Interviewer: The target is 3-hydroxyacyl-[acyl-carrier-protein] dehydratase from Actinomycetes: MNDLSVRAVRAAVNVLVDTDPTAETPGSRTSLHITADEPCFEGHYPGFPILPGVCVIESVHRSALATHPERATVEHRLAAIETARFLQPVYPDDVITVDMSWQRRDGAWRCRAVVGNPRGESARVRLRYEPAESTP

The starting nanobody, numbered sequentially rather than by an antibody scheme, is: QVKLEESGGGLVQAGRSLRLSCAASEHLDDFEIMGWFRQAPGKERESVAVIAVNFDLTSYADSVKGRFTISRDNAKKTLYLQMNSLKPEDTAVYYCAAKDLLTLNDWSWGQGTQVTVSS

Here is the predicted structure of the unmutated complex.
Amino acid sequence: MNDLSVRAVRAAVNVLVDTDPTAETPGSRTSLHITADEPCFEGHYPGFPILPGVCVIESVHRSALATHPERATVEHRLAAIETARFLQPVYPDDVITVDMSWQRRDGAWRCRAVVGNPRGESARVRLRYEPAESTP
Amino acid sequence: QVKLEESGGGLVQAGRSLRLSCAASEHLDDFEIMGWFRQAPGKERESVAVIAVNFDLTSYADSVKGRFTISRDNAKKTLYLQMNSLKPEDTAVYYCAAKDLLTLNDWSWGQGTQVTVSS
Repeated sequence: MNDLSVRAVRAAVNVLVDTDPTAETPGSRTSLHITADEPCFEGHYPGFPILPGVCVIESVHRSALATHPERATVEHRLAAIETARFLQPVYPDDVITVDMSWQRRDGAWRCRAVVGNPRGESARVRLRYEPAESTP
Repeated sequence: QVKLEESGGGLVQAGRSLRLSCAASEHLDDFEIMGWFRQAPGKERESVAVIAVNFDLTSYADSVKGRFTISRDNAKKTLYLQMNSLKPEDTAVYYCAAKDLLTLNDWSWGQGTQVTVSS
């Protein structure tokens, strides 16, 4: 998951609802304005500008890290992309929302994300996070 | 490595039709986008028709709109290009191409199939 193109999403993550880590069912919500000048639109695709699926996942990942229930106590890594389903394209200048629900399970945090835009749901993504085992 | 294998090219009179096929080594749902490209002698390779596989959303070059149709058969792992009302200007090597849903890689390309349209 360390593809350089994954870091090409420059849009700011605007936290709309931050996670309450004490809630029984933690949730969070963000928005991102995907402007037409995002690097990931270069060459993607001839006559057919849509946000690549890996860039949608990067947007979810950045949102998840920004609102991770334990972000204040320990750094977390993306351990797996468990599922990703793409339902509608994301176009240049779309504002997307990322609605996340969090579940702690088997020593890891799982994030179920629904990516939306004014036309409907764009994607559903499930990510698994584990504590980062820092080494020098 | 994805393998793409084109067939269906040949010599055809102007005004007639051909259907190109592209057999893929993987299920088509593994791709984010697939398409047909062409390269005429002395010209750069250009896109002809593309499909965003997950959305069945298509885009065509202006020169082929209304005459060409891209389609797919998931059970056969095959992408098609129906080419109607062919013109001598459509003469080219036609290539099938695909890009993986989560890949780090550029497009995968077939070997190409020649289409020659006689007046």

Designer: All structures and binding effects here are predicted by a model, not measured in a laboratory.

Interviewer: What does F55->W, in the binder's CDR2, do in the first round?

Designer: Computed binding goes down. F55 rests against target F86, L87, Q88 and P89, whereas the tryptophan variant cannot be placed reliably. The double ring may be too bulky for that patch.

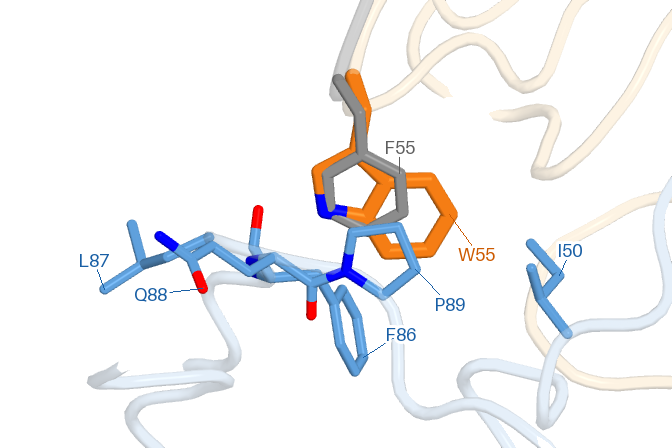
F55->W beside target I50 and F86 to P89, with the old side chain gray, the new one orange and target residues blue. Dashes in these pictures mark polar contacts in a single prediction; only those that persist from model to model count as bonds in the text.

Interviewer: What about E32->Y, in CDR1?

Designer: It ranks far worse. E32 hydrogen-bonds to target Y45 and the backbone of G53, and touches P52. Tyrosine yields no dependable pose, perhaps because a large ring cannot reproduce the carboxylate's bonding geometry.

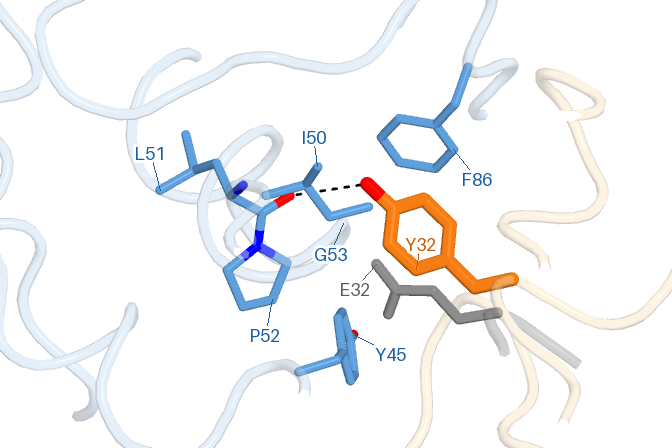
E32->Y with target Y45, P52, G53 and nearby residues.

Interviewer: And F55->V?

Designer: This is expected to be a much weaker binder, and its placement is uncertain. Valine is still hydrophobic, but probably too short to cover target F86 through P89 as the ring does.

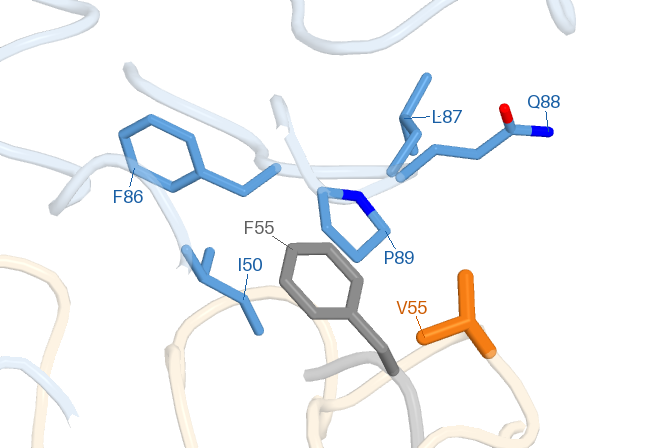
F55->V beside target I50 and F86 to P89.

Interviewer: How does L57->R/N105->Y fare, spanning CDR2 and CDR3?

Designer: The calculation strongly disfavors it. Binder L57 lies against target F48, while N105 has no consistent partner, and the variant has no trustworthy pose. Putting a charge at a hydrophobic contact could be the problem, but the two replacements cannot be separated.

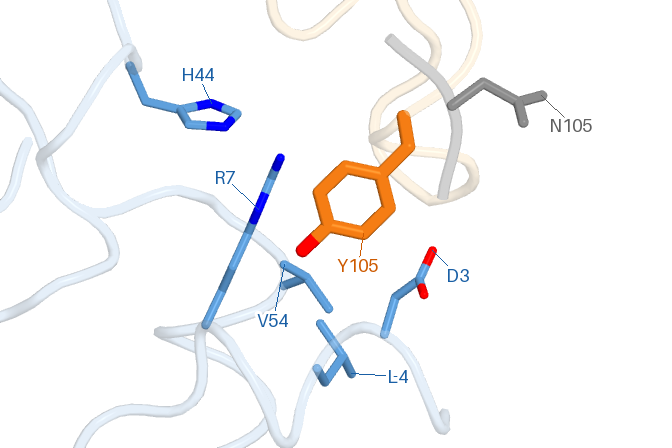
N105->Y with target D3, L4, R7, H44 and V54.

Interviewer: What happens with S59->L, in CDR2?

Designer: Computed binding drops sharply. S59 hydrogen-bonds to the backbone of target G47 and touches F48. Leucine lacks the hydroxyl and takes more room, which may be why the model cannot settle on a complex.

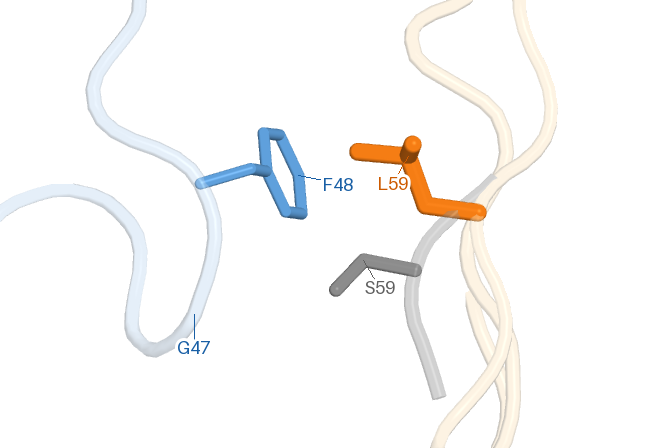
S59->L beside target G47 and F48.

Interviewer: And E32->T?

Designer: It is expected to reduce affinity greatly, so the starting design remains the incumbent. No reliable pose emerges. Threonine is polar, but probably cannot reach between target Y45 and G53 as glutamate does.

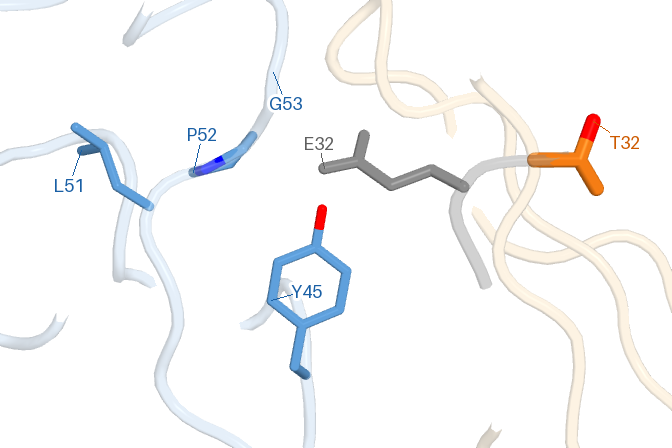
E32->T with target Y45, L51, P52 and G53.

Interviewer: What does D100->G do in CDR3?

Designer: Computed binding goes up substantially, making this the incumbent. Neither aspartate nor glycine keeps contact with the target here. Elsewhere, binder K99 gains a hydrogen bond and packing with target Y45, and binder S59 now touches target G47. The benefit seems indirect: removing a charge or freeing the backbone may let the loop sit better.

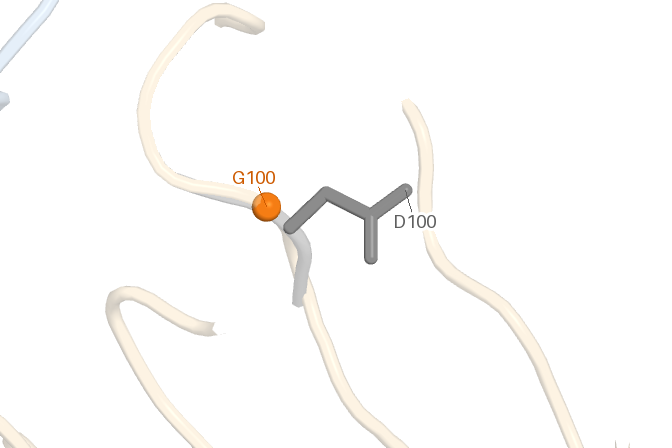
D100->G, with no target residue near enough to draw.

Interviewer: On that background, how does V50->I/F55->Y rank?

Designer: Better, and both CDR2 replacements carry forward. Binder V50 touches target F48, and the larger isoleucine also reaches P46. Binder Y55 keeps the phenylalanine's partners, target I50 and F86 through P89. Fuller packing may help, though neither replacement can be credited alone.

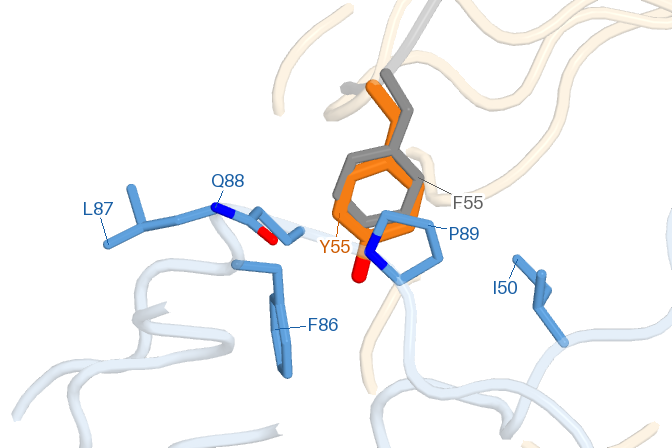
F55->Y beside target I50 and F86 to P89.

Interviewer: What about I33->T/T58->I, in CDR1 and CDR2?

Designer: The pair is heavily disfavored by the calculation. Binder I33 contacts target Y45 and F48; threonine keeps Y45 and hydrogen-bonds to it, but loses F48. Binder position 58 loses its marginal touch on F48, A52 loses that ring too, and S59 loses a hydrogen bond to the target's P46 backbone. Poorer burial of F48 is a plausible cause, and either replacement could contribute.

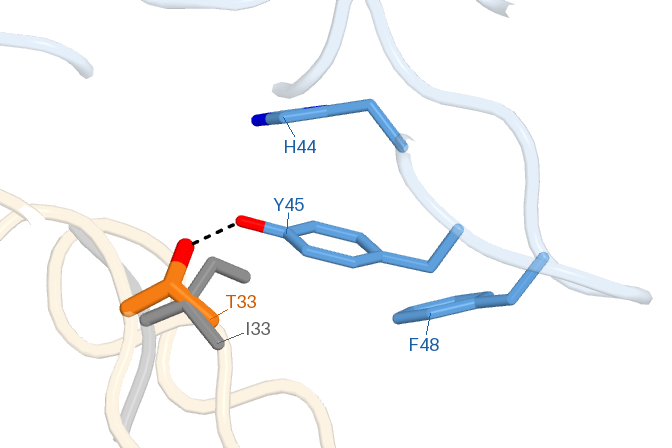
I33->T with target H44, Y45 and F48.

Interviewer: And W107->Y, in CDR3?

Designer: Computed binding is essentially unchanged, and the incumbent keeps W107. Tryptophan leans on target Y45 while tyrosine only grazes it, suggesting that this contact contributes little.

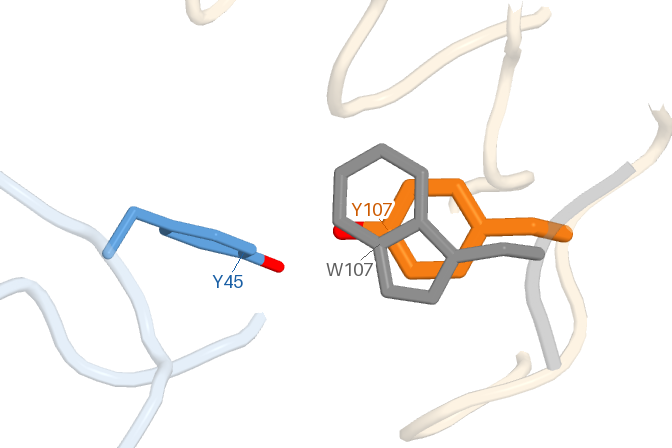
W107->Y beside target Y45.

Interviewer: How does L101->E/T103->R do in the same loop?

Designer: It is expected to be a weaker binder. Binder position 101 keeps its backbone hydrogen bond with target V54 and its contact with F86, and position 103 still just brushes V54. Binder E32 does stop packing against target Y45. These small shifts explain little, though new charges near hydrophobic residues may be costly.

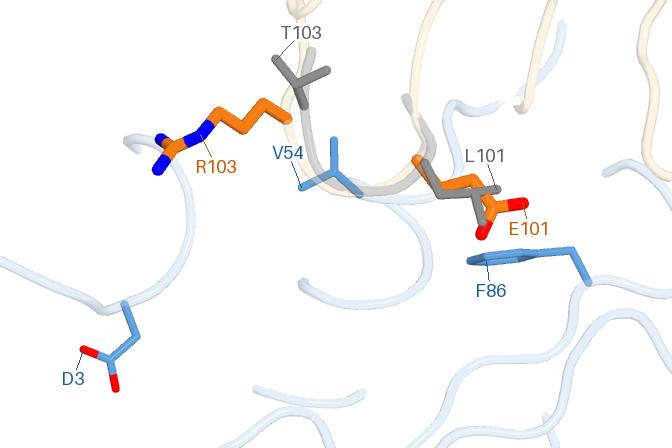
L101->E/T103->R with target D3, V54 and F86.

Interviewer: What comes of S59->K?

Designer: It ranks far below the incumbent. Lysine still touches target G47 and F48, but hydrogen-bonds to the backbone of G47 instead of P46. Binder E32 and I33 both lose target Y45 and meet H44, while binder F37 picks up Y45. The long side chain appears to disturb the fit around this whole target loop.

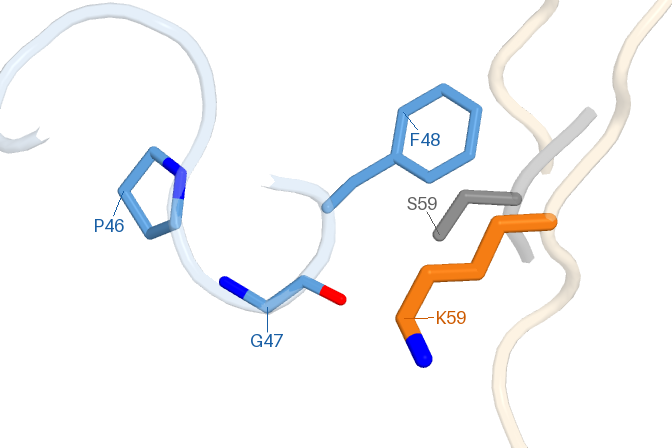
S59->K beside target P46, G47 and F48.

Interviewer: And the round with I33->W/N54->F?

Designer: It ranks about level, so neither is kept. Binder W33 retains target Y45 and F48 and adds H44 and I50, while binder F54 sits against target F86, which asparagine only skims. Binder L101 and W107 gain contacts too. However, binder E32 loses its hold on Y45, and S59 its bond to target P46, so gains and losses may cancel.

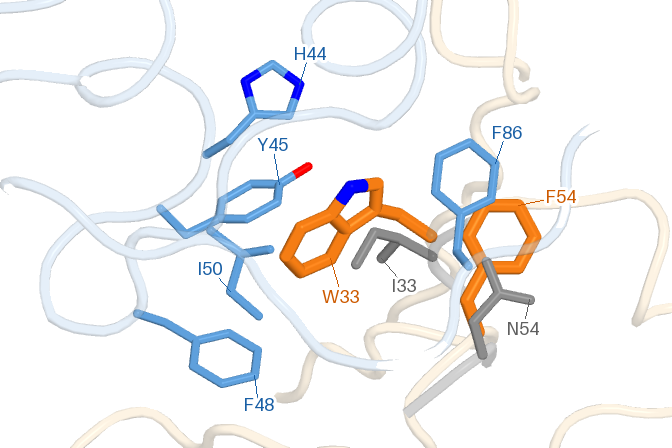
I33->W/N54->F with target H44, Y45, F48, I50 and F86.

Interviewer: What does E32->I do?

Designer: Computed binding falls steeply, with no credible pose. Isoleucine's side chain cannot make glutamate's hydrogen bonds to target Y45 and G53. Together with the tyrosine and threonine results, this suggests a need for both glutamate's reach and its carboxylate.

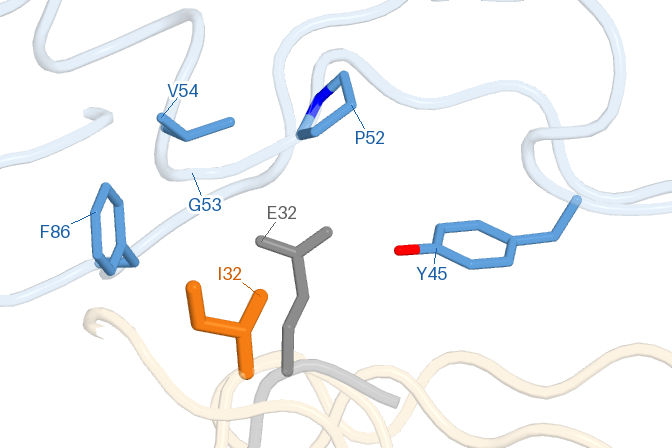
E32->I with target Y45, P52, G53, V54 and F86.

Interviewer: How about I33->N?

Designer: It is expected to reduce affinity markedly. Like threonine, asparagine hydrogen-bonds to target Y45 but gives up F48, and binder E32 and K99 lose their own hydrogen bonds to Y45. As a lone replacement, it argues more directly that this position needs hydrophobic bulk spanning both rings.

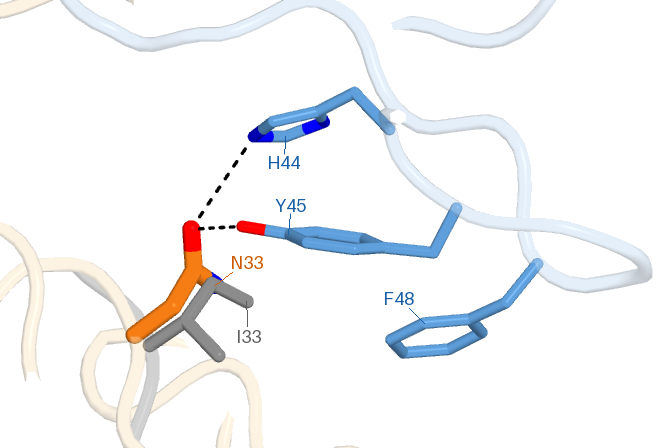
I33->N with target H44, Y45 and F48.

Interviewer: And L101->H?

Designer: The calculation favors it, and it becomes the incumbent. Histidine preserves the backbone-to-backbone hydrogen bond with target V54 and the contact with F86, while binder N54 gains a hydrogen bond to the F86 backbone. That bond, or a flat ring suiting F86, may account for the gain.

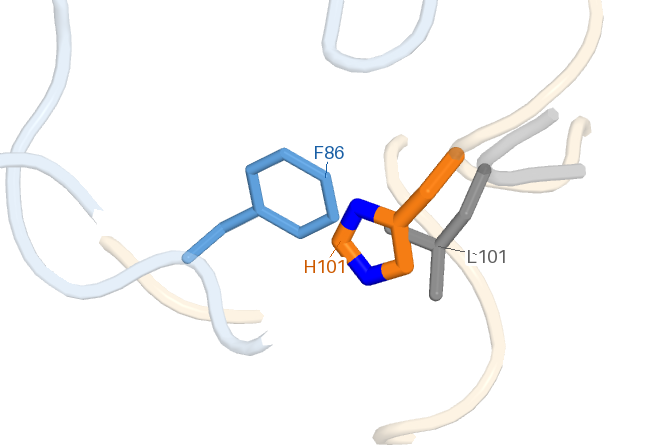
L101->H beside target F86.

Interviewer: Which design ranks best overall?

Designer: The one carrying V50->I/F55->Y/D100->G/L101->H. It is expected to be a much stronger binder than the start, and its interface is predicted with confidence: QVKLEESGGGLVQAGRSLRLSCAASEHLDDFEIMGWFRQAPGKERESVAIIAVNYDLTSYADSVKGRFTISRDNAKKTLYLQMNSLKPEDTAVYYCAAKGHLTLNDWSWGQGTQVTVSS

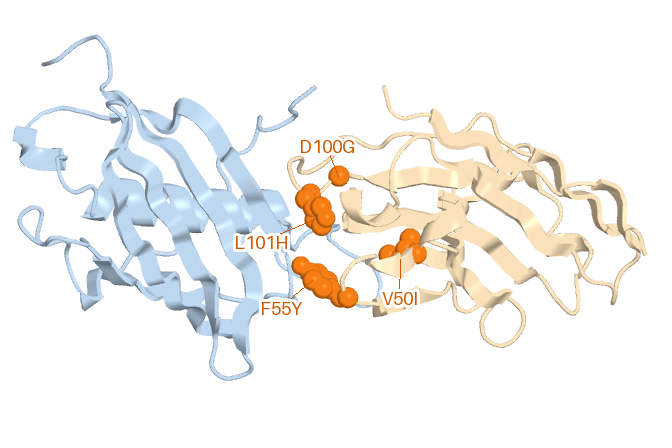
The whole final complex, with the target pale blue, the binder pale orange and side chains that differ from the start as orange spheres.

Interviewer: What does this target want from a binder?

Designer: The predictions favor hydrophobic cover for target Y45 and F48, bordered by well-placed hydrogen bonds. On the binder, I33 spans both rings, and I50, A52 and L57 gather around F48. Glutamate is favored at 32, bonding to target Y45 and G53, and a small serine at 59, bonding to the target's P46 backbone. Binder K99 also bonds to Y45, while N105 and the L104 backbone bond to target H44.

Around target F86 through P89, the predictions favor a single aromatic ring at binder position 55, with histidine at 101 against F86. They also prefer glycine to aspartate at 100, although it makes no lasting contact.

They argue against replacing E32, putting small polar residues at 33, enlarging 59, or using valine or tryptophan at 55. The pairs that add charge at 57, or at 101 and 103, are disfavored too. Extra contacts bring no predicted gain here when they come at the cost of E32's hold on target Y45.